Designing a minibinder for a DUF1801 domain protein

The target was a DUF1801 domain-containing protein from Rhodobacterales.

Target sequence: MIAFAGHDAYLATRPAAQQVALSDLRTRIARIIPQAEEVISYAMPGFRLGRRVIAGYAGFARNCGYYPHSGKILPQFAAELTAAGFRFTPGALQFTPDHPIPDDLLARLIAARLAEADAHP

Starting binder: SKSRKEALELIEELRKILEKLRKKAKKAEKKLKGDKKKELEDLIEELQNLIDRNASIVKDNFEDGKPLLKEALKEVKKMLKEFIKQIR

In silico complex, binder last:
């Protein structure tokens, strides 16, 4: 298994379309939570705030994933996610470069995770 | 396929570790205090999220998922070992 030094190193290993889509997602997350530290968590890019990873992403052969690092976030959005054509589990939101996560939805997903983390310091 | 079967076996191994950890947490609930209890609860939640995340990955991407699962299993075993040392 290759260990990544950071998000730049991880992204350099992705196909061109994924590099673009995931770099955009990285930038959008960083704008929403500028105080978060970029980390590599279990071989995948993440954003840590204090002791918790609160957002992550990765790319694979057939799709990309967004990871709130909590099983309690994505179920709150199940109807909206289904209506928008996203597949998900409690801990993983699947997307593709051609069907990215909308800005408003991403912001609300992060806000929900931050609220959860604040409620359990 | 052989790779898919191996990935599913790694997922199941992680789930067994989580089940054992939950049972230990339940038995130790009244003995652990403060920071150590919170650390154990965080570890359990982290492992659950890791399992859910990797299960989603292997569903559609088993070739990508297998090396991630191997790394995850290695790190979980290391993390559990370090936690056990801290509570002694």
């Amino acid at each position: 298994m290759i260990a990544f030094a950071g998000h730049d190193a991880y992204l350099a290993t992705r196909p061109a379309a994924q590099q673009v889509a995931l770099s955009d997602l990285r930038t959008r997350i960083a704008r929403i939570i500028p105080q978060a530290e970029e980390v590599i968590s279990y071989a995948m890019p993440g954003f840590r705030l204090g002791r918790r990873v609160i957002a992550g992403y990765a790319g694979f052969a057939r799709n990309c994933g967004y990871y709130p690092h909590s099983g309690k976030i994505l179920p709150q959005f199940a109807a909206e996610l289904t209506a928008a054509g996203f597949r998900f589990t409690p801990g993983a939101l699947q997307f593709t470069p051609d069907h990215p996560i909308p800005d408003d939805l991403l912001a609300r997903l992060i806000a929900a995770r931050l609220a959860e983390a604040d409620a359990h310091p | 396929s052989k790779s898919r079967k191996e990935a599913l076996e790694l997922i199941e191994e992680l789930r067994k570790i989580l089940e054992k950890l939950r049972k230990k947490a339940k038995k130790a609930e009244k003995k652990l205090k403060g920071d150590k209890k919170k650390e154990l609860e965080d570890l359990i939640e982290e492992l659950q999220n890791l399992i859910d995340r990797n299960a989603s990955i292997v569903k559609d991407n088993f070739e990508d998922g297998k090396p991630l699962l191997k790394e995850a299993l290695k790190e979980v075993k290391k993390m559990l070992k370090e936690f056990i040392k801290q509570i002694r």

All structures and binding changes here were predicted by computer, and none was measured in the lab.

Step 1. K59Q/L68I, compared with the starting design, was predicted to reduce affinity. Gln59, in the binder's second helix, removed a positive charge near the target's Arg87, while Ile68, in the third helix, lay against the target's Phe60 as leucine had. The contacts offered no clear reason for the decline, and both edits were dropped.

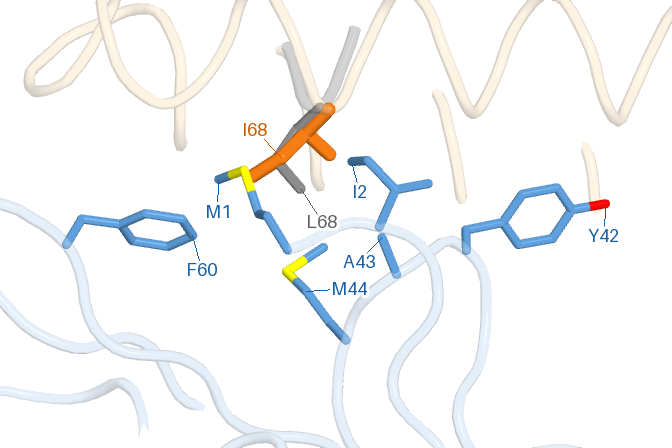
L68I near the target's Met44 and Phe60, with the old side chain gray, the new one orange and target residues blue. Only one of the repeated predictions is pictured each time, with dashes for its possible hydrogen bonds; only those that persist from model to model count as bonds in the text.

Step 2. R53I/E75Q made for a better predicted binder. In the second helix, Ile53 took over arginine's packing against the target's Met44 and Tyr67, and in the third, Gln75 stayed against the target's Tyr42. The partners were unchanged, so I suspect these nonpolar and aromatic surfaces preferred uncharged neighbors, though neither edit was tested alone. This became the working design.

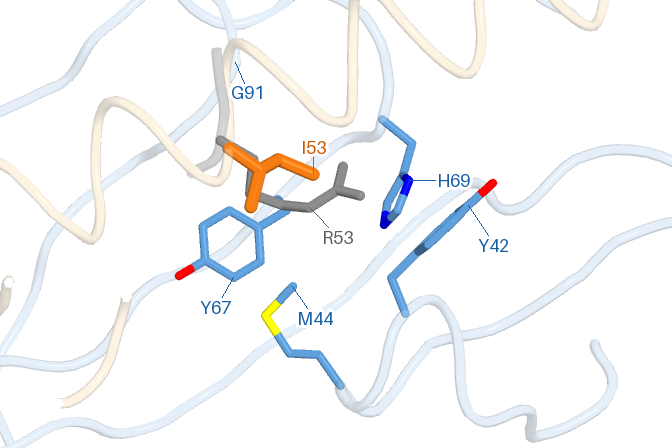
R53I with the target's Met44 and Tyr67.

Step 3. For E46K/D52E/I53A, computed binding was much weaker. The binder's Glu46 had packed against and hydrogen-bonded to the target's Tyr42; lysine did neither. Glu52 reached the backbone of the target's Gly71, but Ala53 gave up the packing on Met44 and Tyr67, plausibly leaving a hollow. The edits were discarded.

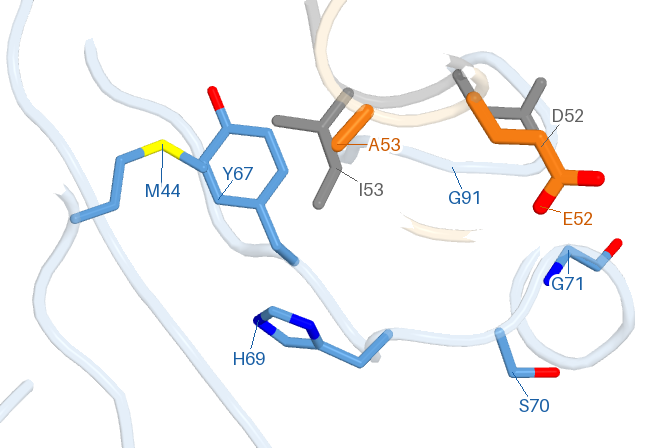
I53A and D52E near the target's Met44, Tyr67 and Gly71.

Step 4. K38L/E71L came out about level with the working design in predicted binding. The binder's Lys38 had sat near the like-charged Arg51 of the target and hydrogen-bonded to its Pro121 backbone; leucine made no lasting contact. In the third helix, Leu71 found the target's Ile2 and Ala43, where glutamate had found nothing. The effects may have been small or may have canceled, and neither edit was kept.

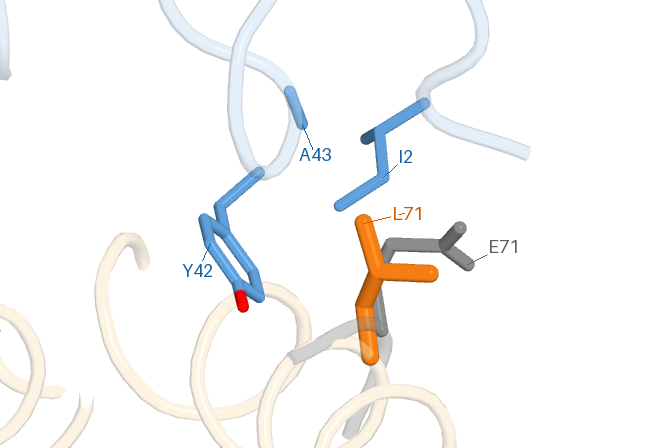
E71L with the target's Ile2, Tyr42 and Ala43.

Step 5. For K38W/N49L/D64S, the predicted verdict was detrimental. The binder's Trp38 held no contact. Leu49 packed against the target's His69 and Ser70 but could not supply asparagine's hydrogen bond to the His69 backbone. Ser64 kept aspartate's bond to the target's Ala61 backbone while losing its packing on Phe60. Any of these losses could have mattered, and the working design stood.

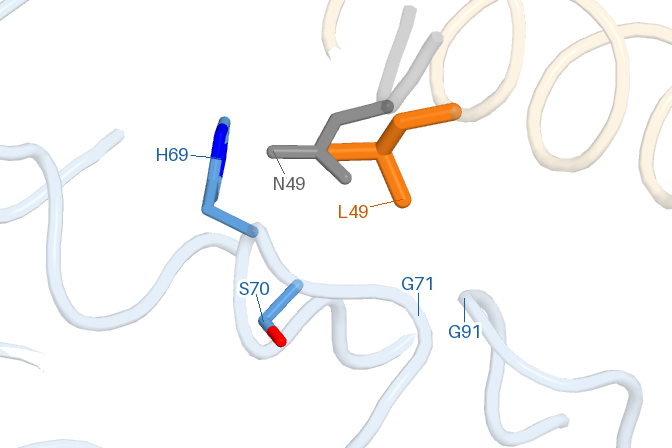
N49L beside the target's His69, Ser70 and Gly71.

Step 6. E46L/D64G/E71A was expected to weaken binding sharply. The binder's Leu46 still lay against the target's Tyr42, without the hydrogen bond, and Ala71 touched the target's Met1. Gly64 lost the bond to the target's Ala61 and most of the contact with Phe60. My guess was that this stripped an anchor from the start of the third helix. None was retained.

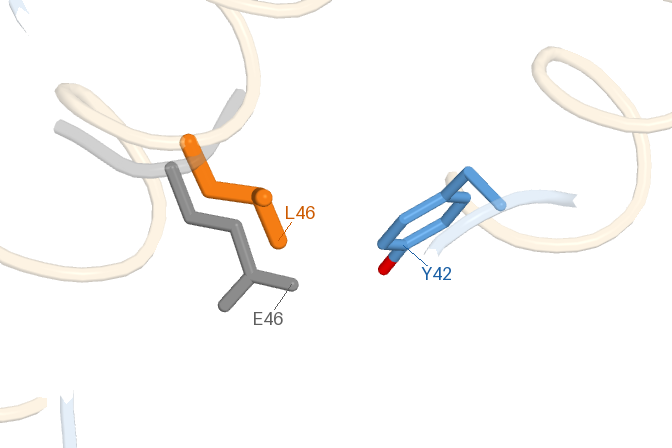
E46L and the target's Tyr42.

Step 7. D42E/A72E/V76Q was predicted to reduce affinity greatly. The binder's Asp42 had formed a salt bridge with the target's Arg51, and its Ala72 and Val76 had grazed the target's Tyr42. The variant could not be placed reliably, so its contacts were unknown. Larger polar side chains at 72 and 76 may have disturbed the third helix's packing. The variant was set aside.

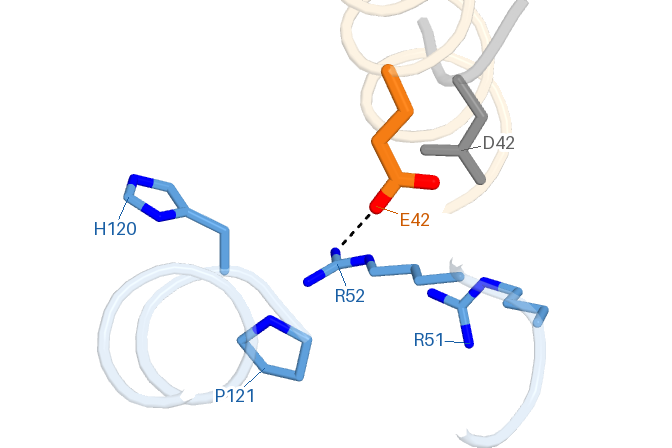
D42E near the target's Arg51 and Arg52.

Step 8. K59Y/N61Q made for a far worse predicted binder. The binder's Tyr59 only brushed the target's Arg87. In the turn between the second and third helices, Gln61 reproduced asparagine's packing on the target's Phe60 and its hydrogen bonds to Asn63 and the Ala61 and Arg62 backbone. The longer side chain might have shifted the binder, but the contacts did little to explain so large a fall. Both were dropped.

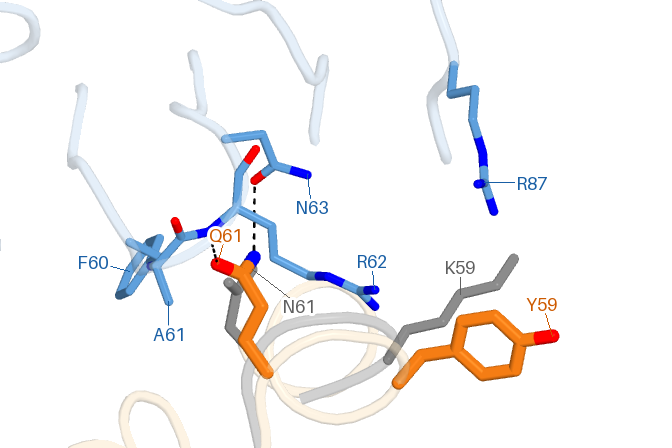
N61Q and K59Y with the target's Phe60, Ala61, Arg62, Asn63 and Arg87.

Step 9. For L50H/M79L, computed binding was weaker. The binder's His50 kept leucine's contact with the target's Tyr42, added packing on Ser41 and His69, and hydrogen-bonded to Ser41. Leu79 lost methionine's light touch on Tyr42, and the binder's Glu46 switched its hydrogen bond from Tyr42 to His69. Burying a polar ring may have cost more than the new contacts returned. The working design stayed.

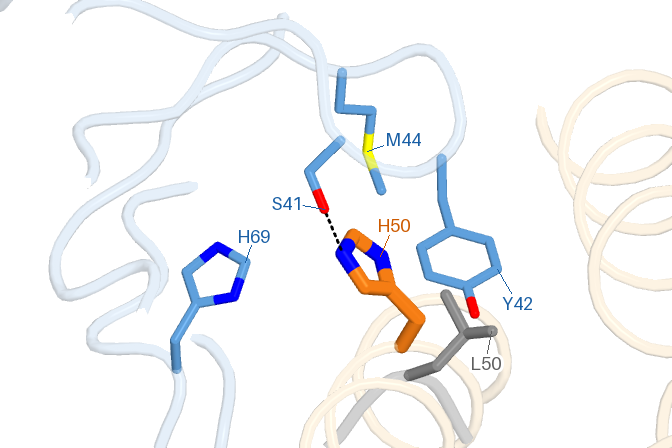
L50H among the target's Ser41, Tyr42 and His69.

Step 10. K38T/K59A was predicted to stand roughly level with the working design. The edits removed binder lysines from beside the target's Arg51 and Arg87, along with the bond to its Pro121 backbone, and the replacements made little or no contact. Relieving like charges brought no net benefit, which suggested that these positions contributed little. Neither edit went forward.

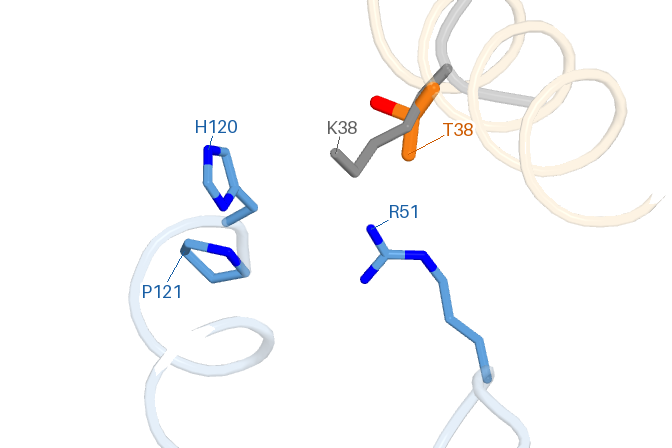
K38T near the target's Arg51 and Pro121.

Step 11. For I57M/N61R, the modelled verdict was strongly detrimental. The binder's Ile57 had rested on the target's Met44 and Phe60, with Asn61 bonded into the loop beside Phe60. No trustworthy complex emerged for the variant. Arginine there would bring bulk and a positive charge near the target's Arg62, a possible cause, though methionine could have shared the blame. Both were discarded.

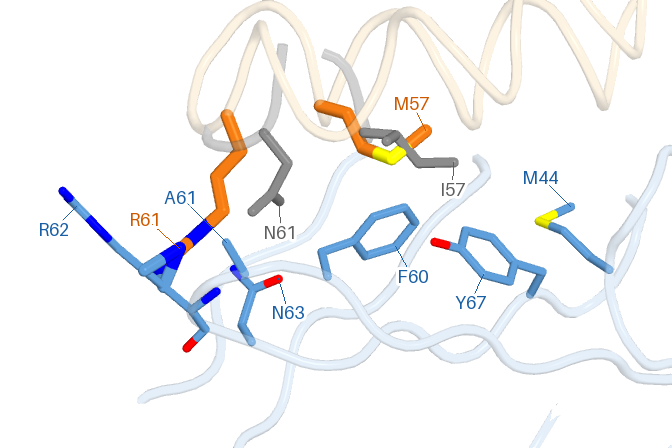
N61R and I57M near the target's Met44, Phe60, Arg62 and Asn63.

Step 12. N49I/S56H/K59A was expected to weaken binding greatly. Like leucine before it, the binder's Ile49 touched the target's His69 without bonding to its backbone. His56 pressed against the target's Ala92 and Gln94, which serine had only skimmed. Ala59, again without contacts, had been tolerated in step 10, so I suspected the lost bond or crowding at 56. The edits were not kept.

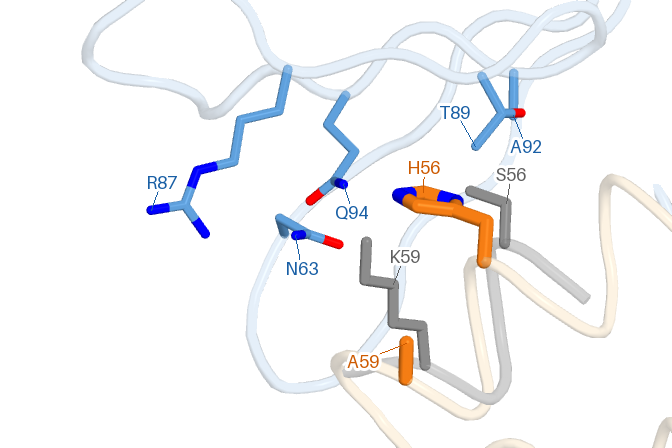
S56H and K59A near the target's Arg87, Ala92 and Gln94.

Step 13. E46D/L68M/Q75R was predicted to reduce affinity by a wide margin. The binder's shorter Asp46 hardly reached the target's Tyr42, and Arg75 gave up glutamine's packing on that ring. Met68 kept the target's Phe60 and added Met44. Loosening two contacts with Tyr42 while restoring a charge at 75 may have outweighed that addition. The working design was unchanged.

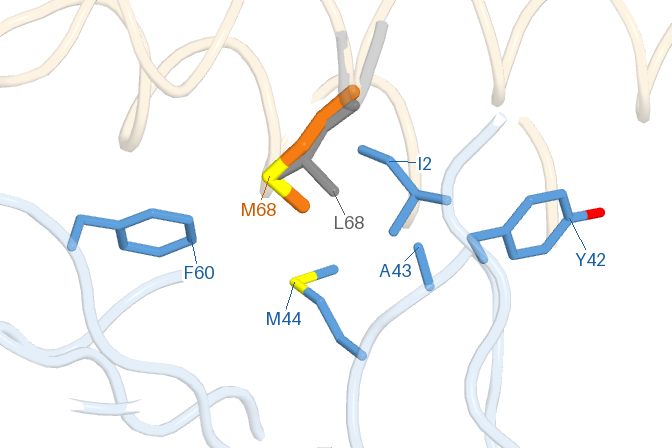
L68M with the target's Met44 and Phe60.

Step 14. I57L/A72F made for a much worse predicted binder. The binder's Leu57 held the target's Phe60 but no longer Met44. Phe72, for all its size, formed no stable target contact, and Glu46 stopped packing on the target's Tyr42. As in step 7, a larger residue at 72 may have fitted poorly, though leucine's different branching could also have hurt. Both were dropped.

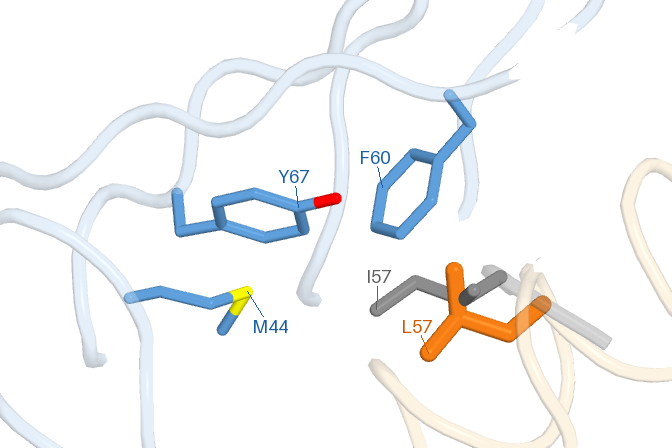
I57L with the target's Met44, Phe60 and Tyr67.

Step 15. For D42E/D64Y, computed binding was far weaker. The two binder aspartates had held the target's Arg51 at one end of the site and its Phe60 and Ala61 at the other. The variant's placement was too uncertain to read. Tyrosine may have been too bulky, but D42E had now appeared in both this collapse and that of step 7, so it too was suspect. Neither was kept.

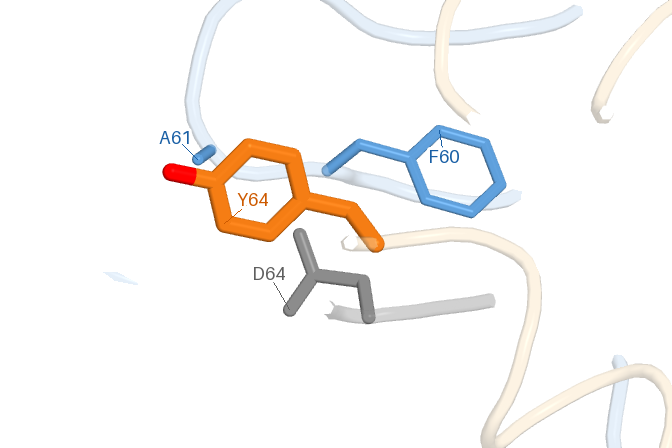
D64Y beside the target's Phe60 and Ala61.

Step 16. I57M/K59Y/E71L fell far below the working design in predicted binding. The binder's Met57 touched the target's Phe60 but not Met44, Tyr59 had no partner, and Leu71 lay against the target's Met1. Every replacement of Ile57 had now accompanied a large drop, hinting that its compact, branched shape mattered, although Tyr59 had also featured in an earlier decline. The variant was discarded.

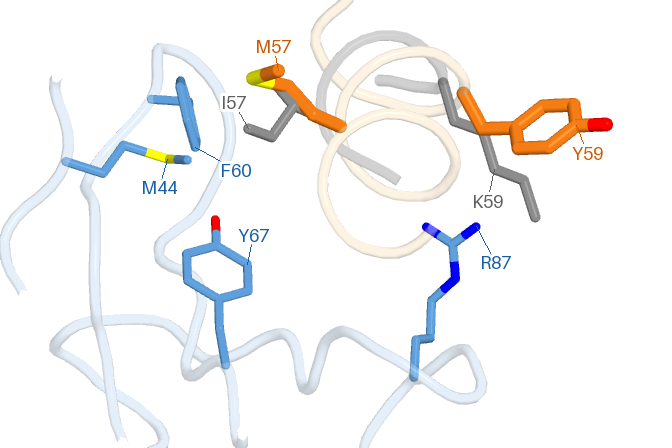
I57M and K59Y near the target's Met44, Phe60 and Arg87.

Step 17. For E46N/G65A/E71L, the predicted verdict was beneficial. The binder's Leu71 again packed on the target's Ile2 and Ala43. Ala65 made no contact, but alanine favors helices more than glycine does and may have steadied the third helix. Asn46 let go of the target's Tyr42, and Ile57 of Met44, so neither contact was indispensable. Leu71 had brought no net gain in step 4, and I could credit only the combination. It became the working design.

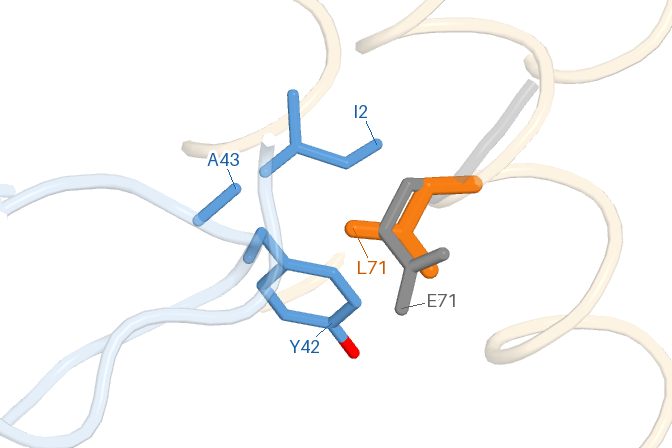
E71L with the target's Ile2, Tyr42 and Ala43.

Step 18. E41D/S56G was expected to leave binding about unchanged. Neither acid at binder position 41 engaged the target, and Gly56 skimmed the target's Thr89, Ala92 and Gln94 just as serine had. The serine hydroxyl therefore seemed dispensable. These edits were not adopted.

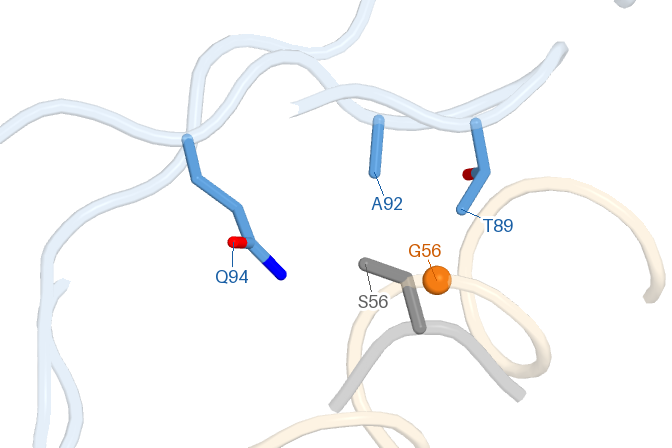
S56G near the target's Thr89, Ala92 and Gln94.

The best design was that of step 17, carrying E46N/R53I/G65A/E71L/E75Q. It was predicted to bind far better than the start, with a confidently modelled interface.

Final binder: SKSRKEALELIEELRKILEKLRKKAKKAEKKLKGDKKKELEDLIENLQNLIDINASIVKDNFEDAKPLLKLALKQVKKMLKEFIKQIR

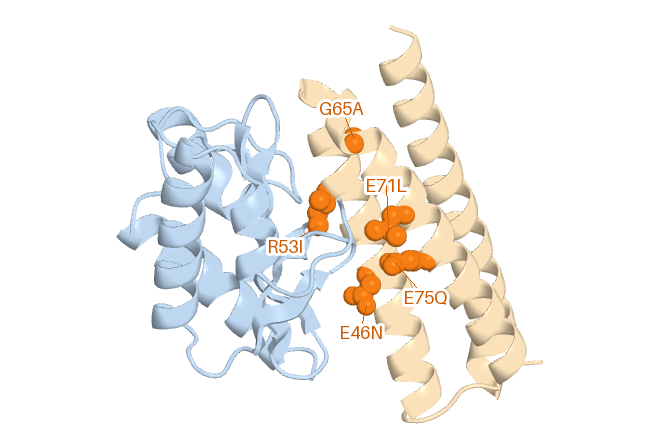
The final complex, with the target pale blue, the binder pale orange and side chains that differ from the start as orange spheres.

So what did this target want? The predictions favored a largely nonpolar center: the binder's Ile53 on the target's Met44 and Tyr67, Ile57 and Leu68 on Phe60, Leu50 and uncharged Gln75 on Tyr42, and Leu71 on Ile2 and Ala43.

Around that center they favored short polar side chains. The binder's Asn49 bonded to the target's His69 backbone, Asn61 and Asp64 gripped the stretch from Phe60 to Asn63, and Asp42 paired with Arg51. The binder's Asp60, never edited, paired with the target's Arg87 and hydrogen-bonded to Asn63 and Gln94. Binder positions 38, 41 and 59 appeared to contribute little, and the best design had Asn46 and Ala65 without target contacts from either.

The predictions argued against shrinking the binder's Ile53, reshaping Ile57 or Leu68, replacing Asp64, making 49 hydrophobic, putting charge at 75, or enlarging 42, 56, 61 or 72. Since edits always came in groups, these cautions remained inferences, and added contacts alone were no guide to better predicted binding.